# Mutations of a minibinder against a toxin from Acidobacteriota

The target is a toxin from Acidobacteriota, or possibly one domain of it.

Target sequence: MRTIKVAATATEDLQEIWAYVAQHDTQAANKLIKEITGKFALLRDFPQTGREQYKLLVNLRSFAVKDYLIFYQPFADRIEILRVLHGSRDIESIFDSFLDSL

Starting minibinder sequence: MSYPDVFQELVDKIAEKVKTPEVQELAREAREAVEERRRRGASSERQARINGLIERAIGLLEGGVQLSEEDAERLEGLRIFIVQ

Predicted structure:
Amino acid sequence: MRTIKVAATATEDLQEIWAYVAQHDTQAANKLIKEITGKFALLRDFPQTGREQYKLLVNLRSFAVKDYLIFYQPFADRIEILRVLHGSRDIESIFDSFLDSL
Amino acid sequence: MSYPDVFQELVDKIAEKVKTPEVQELAREAREAVEERRRRGASSERQARINGLIERAIGLLEGGVQLSEEDAERLEGLRIFIVQ
């Protein structure tokens, strides 16, 4: 049975997304976050669904929900949600900074 | 406005209406938790502290403290992150 681990960075990403949208429409922000997080079970159950992102990090995959990308690593016993980022952002630069901070 | 700032604003609004020691202590603890998170960033430990404070704030609302419709929706948004 596979579990879902959400990294603190992914939680912070989701909270930033929520706060940005909630400035204009809190109901829309709540709905958006529930839609994004509602996909985590799909990725847990079908971890190969996302697109390979080997150039960013080994064993990394991404899955699109609306304009956002869920970045996760599948393992035998769990998936780990690492980041949730708007697709328009400089993903490569963000991951360079993220990896350097490890 | 950031996620922790929204939480702090909601607790401050409750504390303006209810002057009991319990509510005043909640407001102080919320300010401390938000300042620590702002200074040190997010972590599982700091999020758990904020989650516990959100749950205490929800308990006060169930005890009869009223929020505007907009603020109740903001509190619902904060709750989404507790169940992760």

All structures and changes in binding reported here are predictions, not measurements.

## E to N at position 73

The interface after E to N at position 73 is plausibly as stable as before, and the starting design remains the template. In the binder's fourth helix, E73 lies against target T26 and Q27, with hydrogen bonds to Q27 and, through backbone, to N30. The shorter, neutral asparagine keeps the T26 and N30 interactions but loses Q27, which suggests that this contact is dispensable.

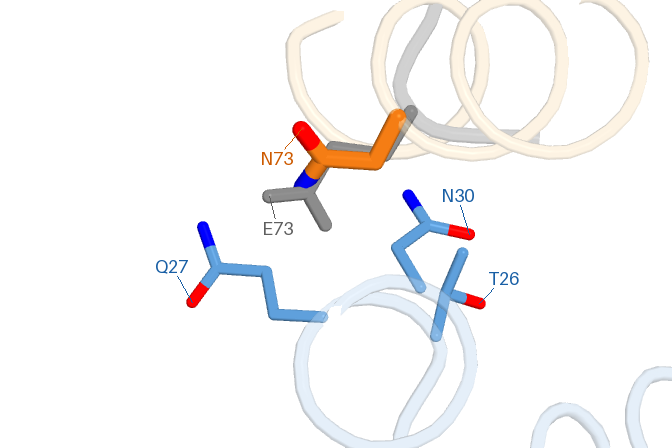
E to N at position 73 beside target T26, Q27 and N30, with the old side chain gray, the new one orange and target residues blue. Dashes in these pictures mark polar contacts in a single prediction; the discussion ignores those that don't recur across predictions.

## E to D at position 76 and F to Q at position 81

The binder with E to D at position 76 and F to Q at position 81 should bind more avidly than the template, and replaces it. Position 76, in the fourth helix, makes no lasting target contact in either form. The loop residue F81 rests on target L14, Q15, W18 and I33, whereas glutamine only grazes T37.

The binder shifts: its I80 leaves target N30 and K34 for L14 and Q15, its I82 reaches target V6, and its Y3 loses target W18. Isoleucine may suit the vacated, largely hydrophobic patch better, although neither mutation is tested alone.

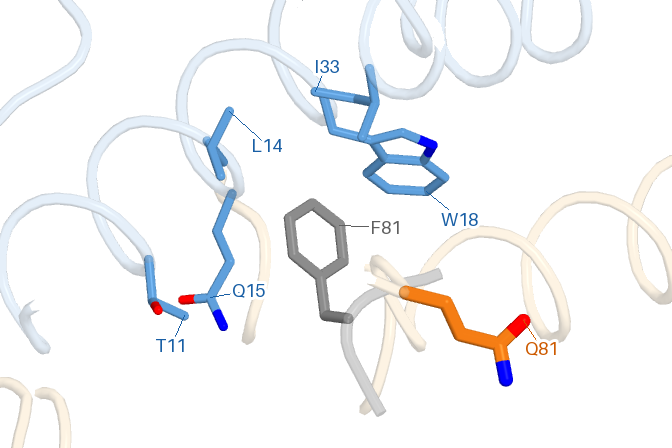
F to Q at position 81, with target T11, L14, Q15, W18 and I33.

## Y to F at position 3

The mutant with Y to F at position 3 is predicted to bind far worse, and the template stands. Y3, in the binder's first helix, contacts target Q15, but the mutant cannot be placed reliably. Only a hydroxyl is removed, so that group may matter, though no hydrogen bond from it to the target is evident.

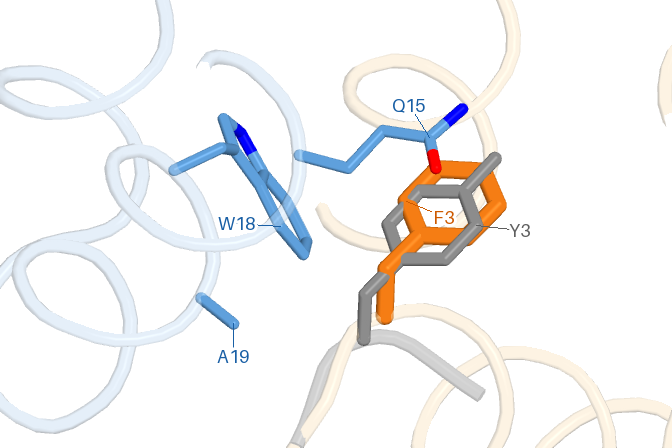
Y to F at position 3, with target Q15, W18 and A19.

## R to K at position 74 and I to V at position 80

After R to K at position 74 and I to V at position 80, the interface is plausibly much less stable, and neither mutation is kept. Position 74, in the fourth helix, trades target T26 for W18, while the smaller valine in the loop retains L14 and Q15 but loses W18.

Binder Y3 gains contact with target E16, including a backbone hydrogen bond, and binder R37 exchanges its hydrogen bond to Q15 for a salt bridge with E12. Binder V6 and A42 lose target W18 and E12, respectively. Two conservative mutations thus rearrange much of the interface, and their effects cannot be separated.

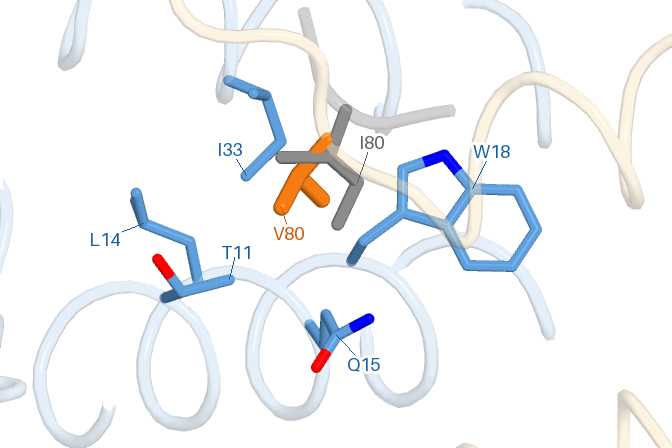
I to V at position 80, with target T11, L14, Q15, W18 and I33.

## S to N at position 2

With S to N at position 2, the binder should bind far less avidly than the template, which is retained. Both side chains, in the N-terminal loop, merely brush target A19, so the contacts do not explain the loss.

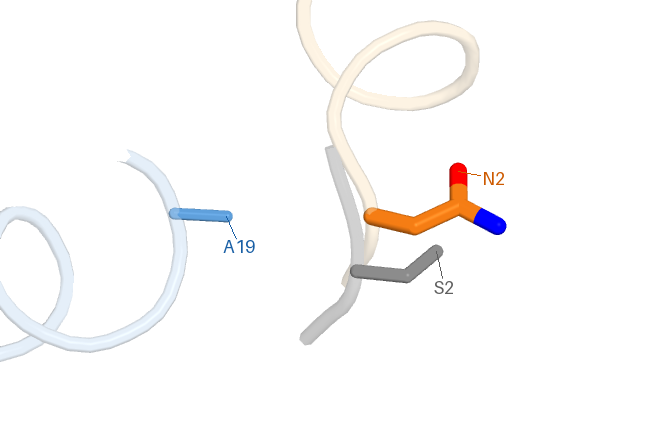
S to N at position 2, with target A19.

## R to H at position 74

The mutant with R to H at position 74 is expected to bind far worse and is discarded. Binder R74 rests against target T26, while histidine leaves the binding mode uncertain. The short, mostly neutral ring may lack the reach of arginine. Lysine also fares poorly here, albeit alongside another mutation, so positive charge alone may not suffice.

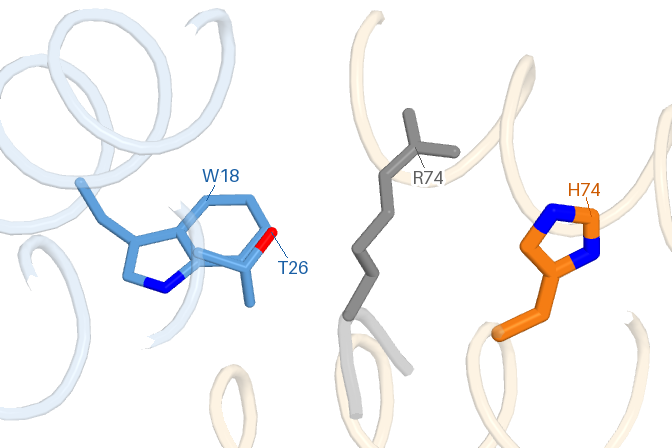
R to H at position 74, superposed on the template's pose, with target W18 and T26.

## V to L at position 6 and L to K at position 78

The interface after V to L at position 6 and L to K at position 78 is plausibly much less stable, leaving the template unchanged. Binder V6 and L78, from the first and fourth helices, both meet target W18, and no dependable complex emerges for the mutant. Either added bulk or a new charge could disturb the packing around this ring.

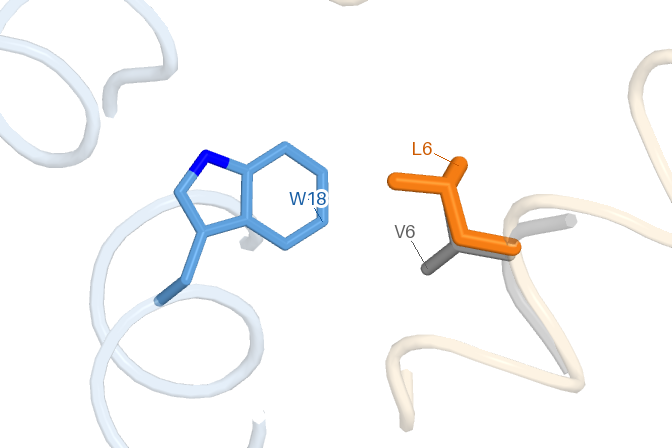
V to L at position 6, superposed on the template's pose, with target W18.

## G to E at position 77

The binder with G to E at position 77 should bind far less avidly than the template and is set aside. G77, in the fourth helix, lightly touches target W18 and N30, whereas the mutant has no well-defined placement. Glycine may permit a close approach that a glutamate side chain obstructs.

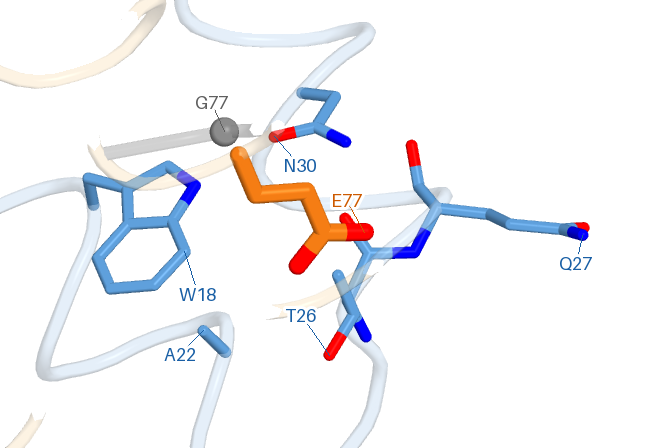
G to E at position 77, superposed on the template's pose, with target W18, A22, T26, Q27 and N30.

## E to D at position 73 and I to Y at position 80

The mutant with E to D at position 73 and I to Y at position 80 is predicted to bind far worse and is not retained. In the template, E73 lies on target T26 and Q27, and I80 on L14, Q15 and W18; the mutant's position is unresolved. Since the similarly short asparagine is tolerated at 73, the bulky tyrosine is the likelier cause, although this is not isolated.

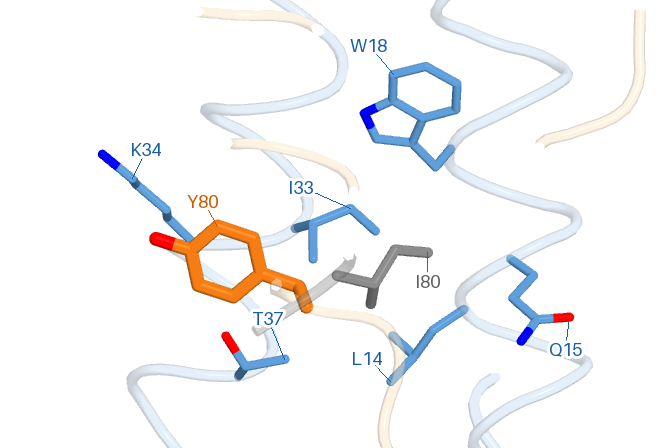
I to Y at position 80, with target L14, Q15, W18, I33, K34 and T37.

## I to F at position 80

After I to F at position 80, the interface is plausibly much less stable, so isoleucine stays. Phenylalanine keeps target L14 and reaches I33 but gives up Q15 and W18, while binder I82 moves from target T37 and F40 to T11. The flat ring appears to displace the loop, suggesting that shape matters as well as hydrophobicity.

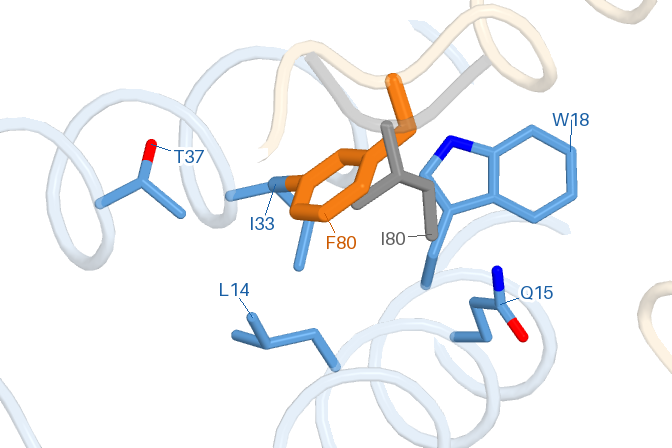
I to F at position 80, with target L14, Q15, W18, I33 and T37.

## L to K at position 78

With L to K at position 78 alone, the binder should bind far less avidly than the template, which stands. Leucine covers part of target W18, and lysine yields no credible complex, probably because its charge suits this nonpolar contact poorly. This mutation is enough to account for the earlier double mutant, leaving the effect of leucine at position 6 unknown.

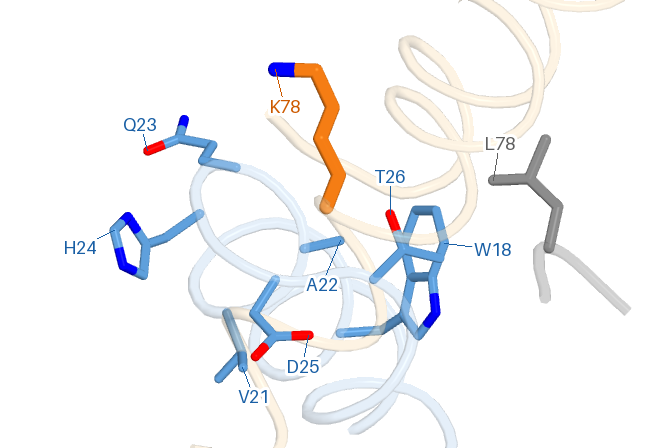
L to K at position 78, superposed on the template's pose, with target W18, V21, A22, Q23, H24, D25 and T26.

## G to M at position 77

The mutant with G to M at position 77 is expected to bind far worse and is dropped. Where glycine skims target W18 and N30, methionine leaves the binder without a reliable placement. Charged and nonpolar replacements now behave alike, which points to a lack of room.

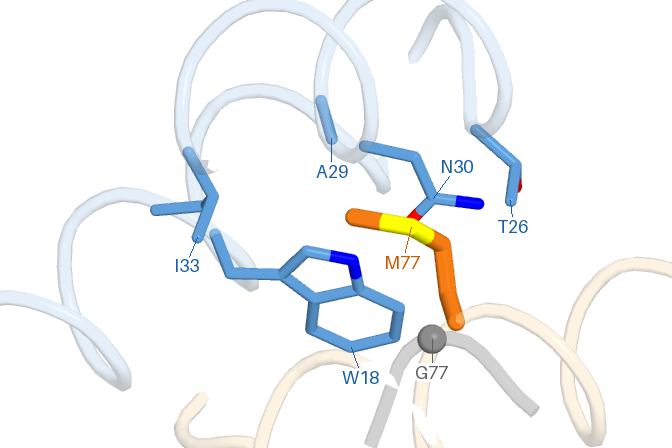
G to M at position 77, superposed on the template's pose, with target W18, T26, A29, N30 and I33.

## S to N at position 44

The interface after S to N at position 44 is plausibly more stable, and this mutant becomes the template. S44, in the binder's third helix, only grazes target A8. Asparagine forms hydrogen bonds with target T11 and the backbone of target V6, its longer amide apparently bridging a helix and a strand.

Binder R37 also gains a salt bridge with target E12, A42 a contact with T11, and E73 a hydrogen bond to Q27. Binder I82 loses target T37 and F40.

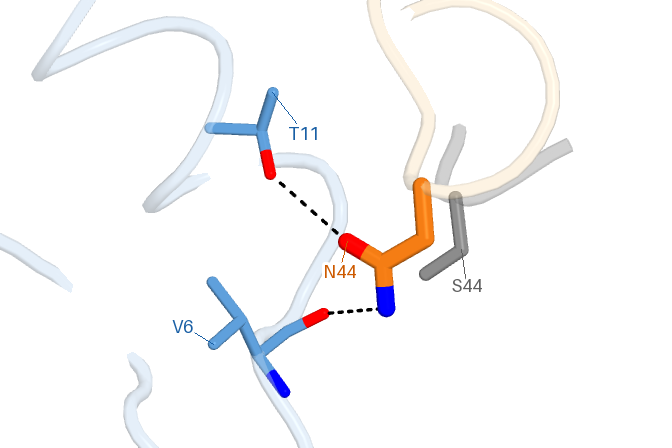
S to N at position 44, with the earlier binder superposed on the mutant's pose, beside target V6 and T11.

## I to S at position 80

The binder with I to S at position 80 should bind far less avidly than the new template and is discarded. I80 now sits against target L14, Q15 and I33, but the mutant cannot be positioned with confidence. Small, polar serine presumably leaves this patch unfilled; together with the aromatic mutants, it suggests a narrow preference in size and shape.

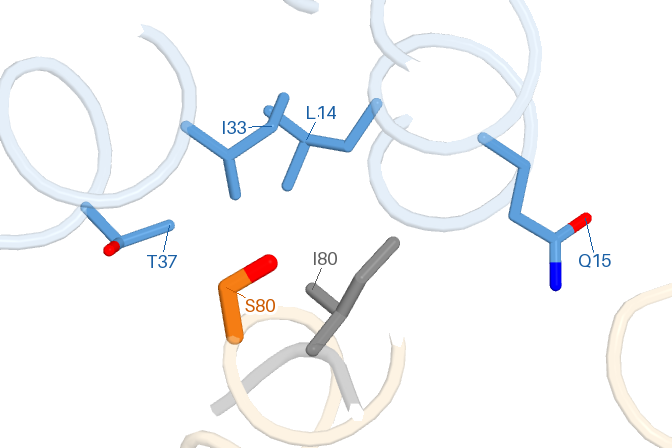
I to S at position 80, with target L14, Q15, I33 and T37.

## A to Y at position 42

The mutant with A to Y at position 42 is predicted to bind about as well as the template, which is kept. In this loop, tyrosine preserves alanine's contacts with target T11 and E12 and adds A8. Binder I80 regains target W18, and I82 regains T37 and F40. However, the hydrogen bonds of binder N44 and the salt bridge of R37 disappear, so added packing seems to be offset by lost polar interactions.

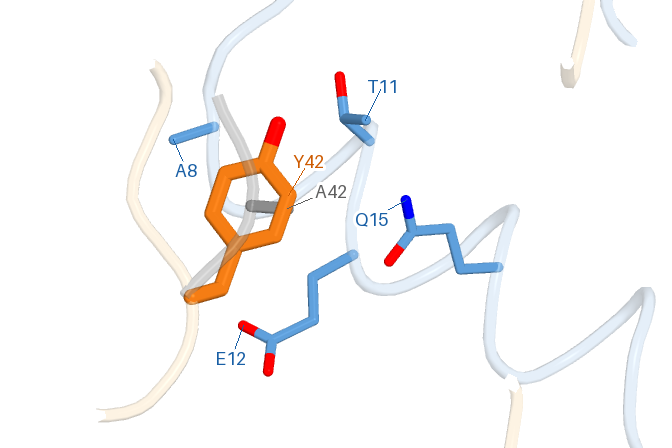
A to Y at position 42, with target A8, T11, E12 and Q15.

## V to P at position 83

After V to P at position 83, the interface is plausibly more stable, and the mutation enters the template. Valine, in the C-terminal loop, has no persistent target contact, whereas proline settles against target T37 and F40. Its ring offers a nonpolar surface and may also stiffen the tail. Binder E73 picks up target T26, while I82 loses T11.

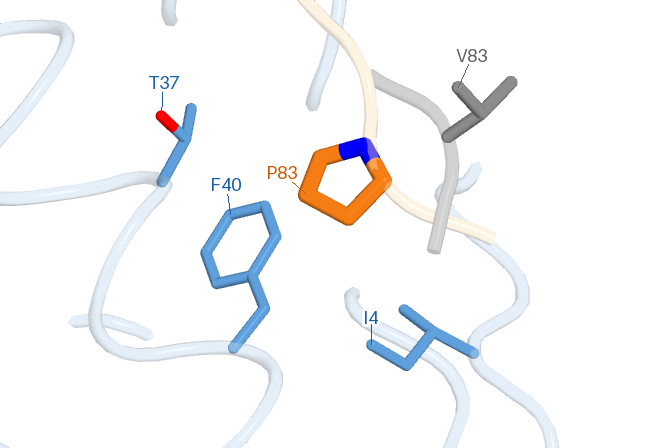
V to P at position 83, with target I4, T37 and F40.

## L to R at position 78

With L to R at position 78, the binder should bind far less avidly than the template, so leucine stays. L78 again contacts target W18, and the mutant has no dependable binding mode. Although arginine can stack on tryptophan, it fares like lysine, consistent with a need for nonpolar packing here.

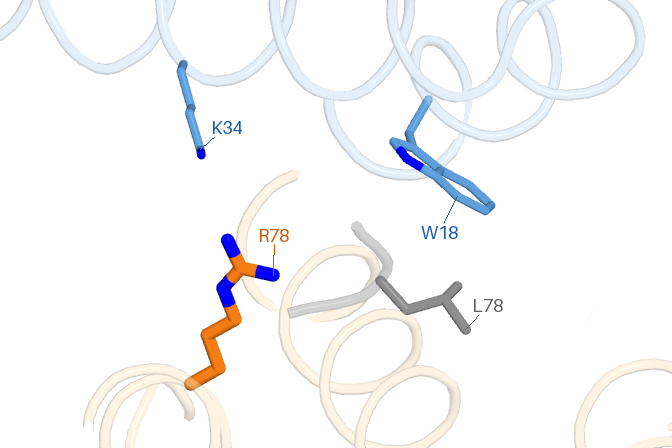
L to R at position 78, superposed on the template's pose, with target W18 and K34.

## E to Q at position 73

The mutant with E to Q at position 73 is expected to bind about as well, and the template is unchanged. Glutamine loses target T26 and Q27 but keeps the backbone hydrogen bond with N30. As with asparagine, neither the negative charge nor the bond to Q27 appears essential.

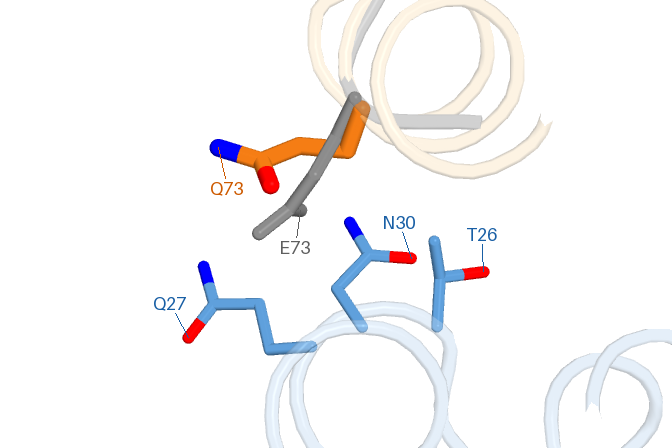
E to Q at position 73, with target T26, Q27 and N30.

## The resulting design

The best design combines E to D at position 76, F to Q at position 81, S to N at position 44 and V to P at position 83. It is predicted to bind far better than the starting design, with a confidently modelled interface.

Final sequence: MSYPDVFQELVDKIAEKVKTPEVQELAREAREAVEERRRRGASNERQARINGLIERAIGLLEGGVQLSEEDAERLDGLRIQIPQ

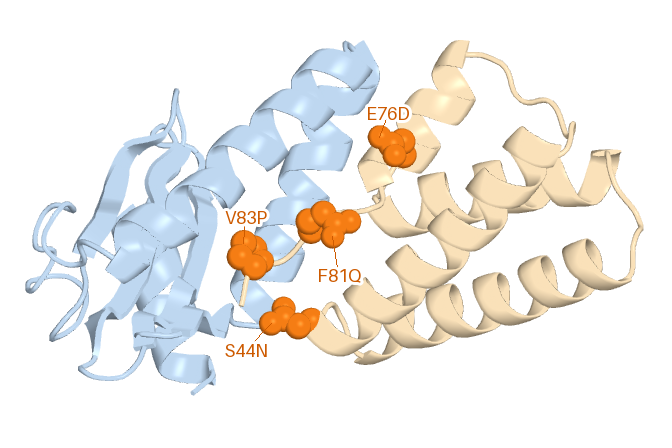
The whole final complex, with the target pale blue, the binder pale orange and side chains that differ from the start as orange spheres.

## What the target wants from a binder

The predictions favor a closely fitted, largely nonpolar center. Binder V6, R74 and L78 surround target W18, with leucine preferred to a charged residue at 78 and glycine leaving room at 77. Position 80 favors isoleucine against target L14, Q15 and I33. In the tail, binder I82 meets target V6, and proline at 83 covers target T37 and F40.

Polar groups complete the modelled interface. Binder N44 bonds with target T11 and the backbone of target V6, binder R37 pairs with target E12, and both R37 and binder Q47 donate or share hydrogen bonds with target Q15. Position 73 accepts glutamate, glutamine or asparagine, and position 42 alanine or tyrosine.

The predictions argue against long side chains at 77, positive charge at 78, phenylalanine or serine at 80, and histidine at 74. They also favor retaining binder S2 and Y3, where even modest mutations are costly for reasons the contacts leave unclear.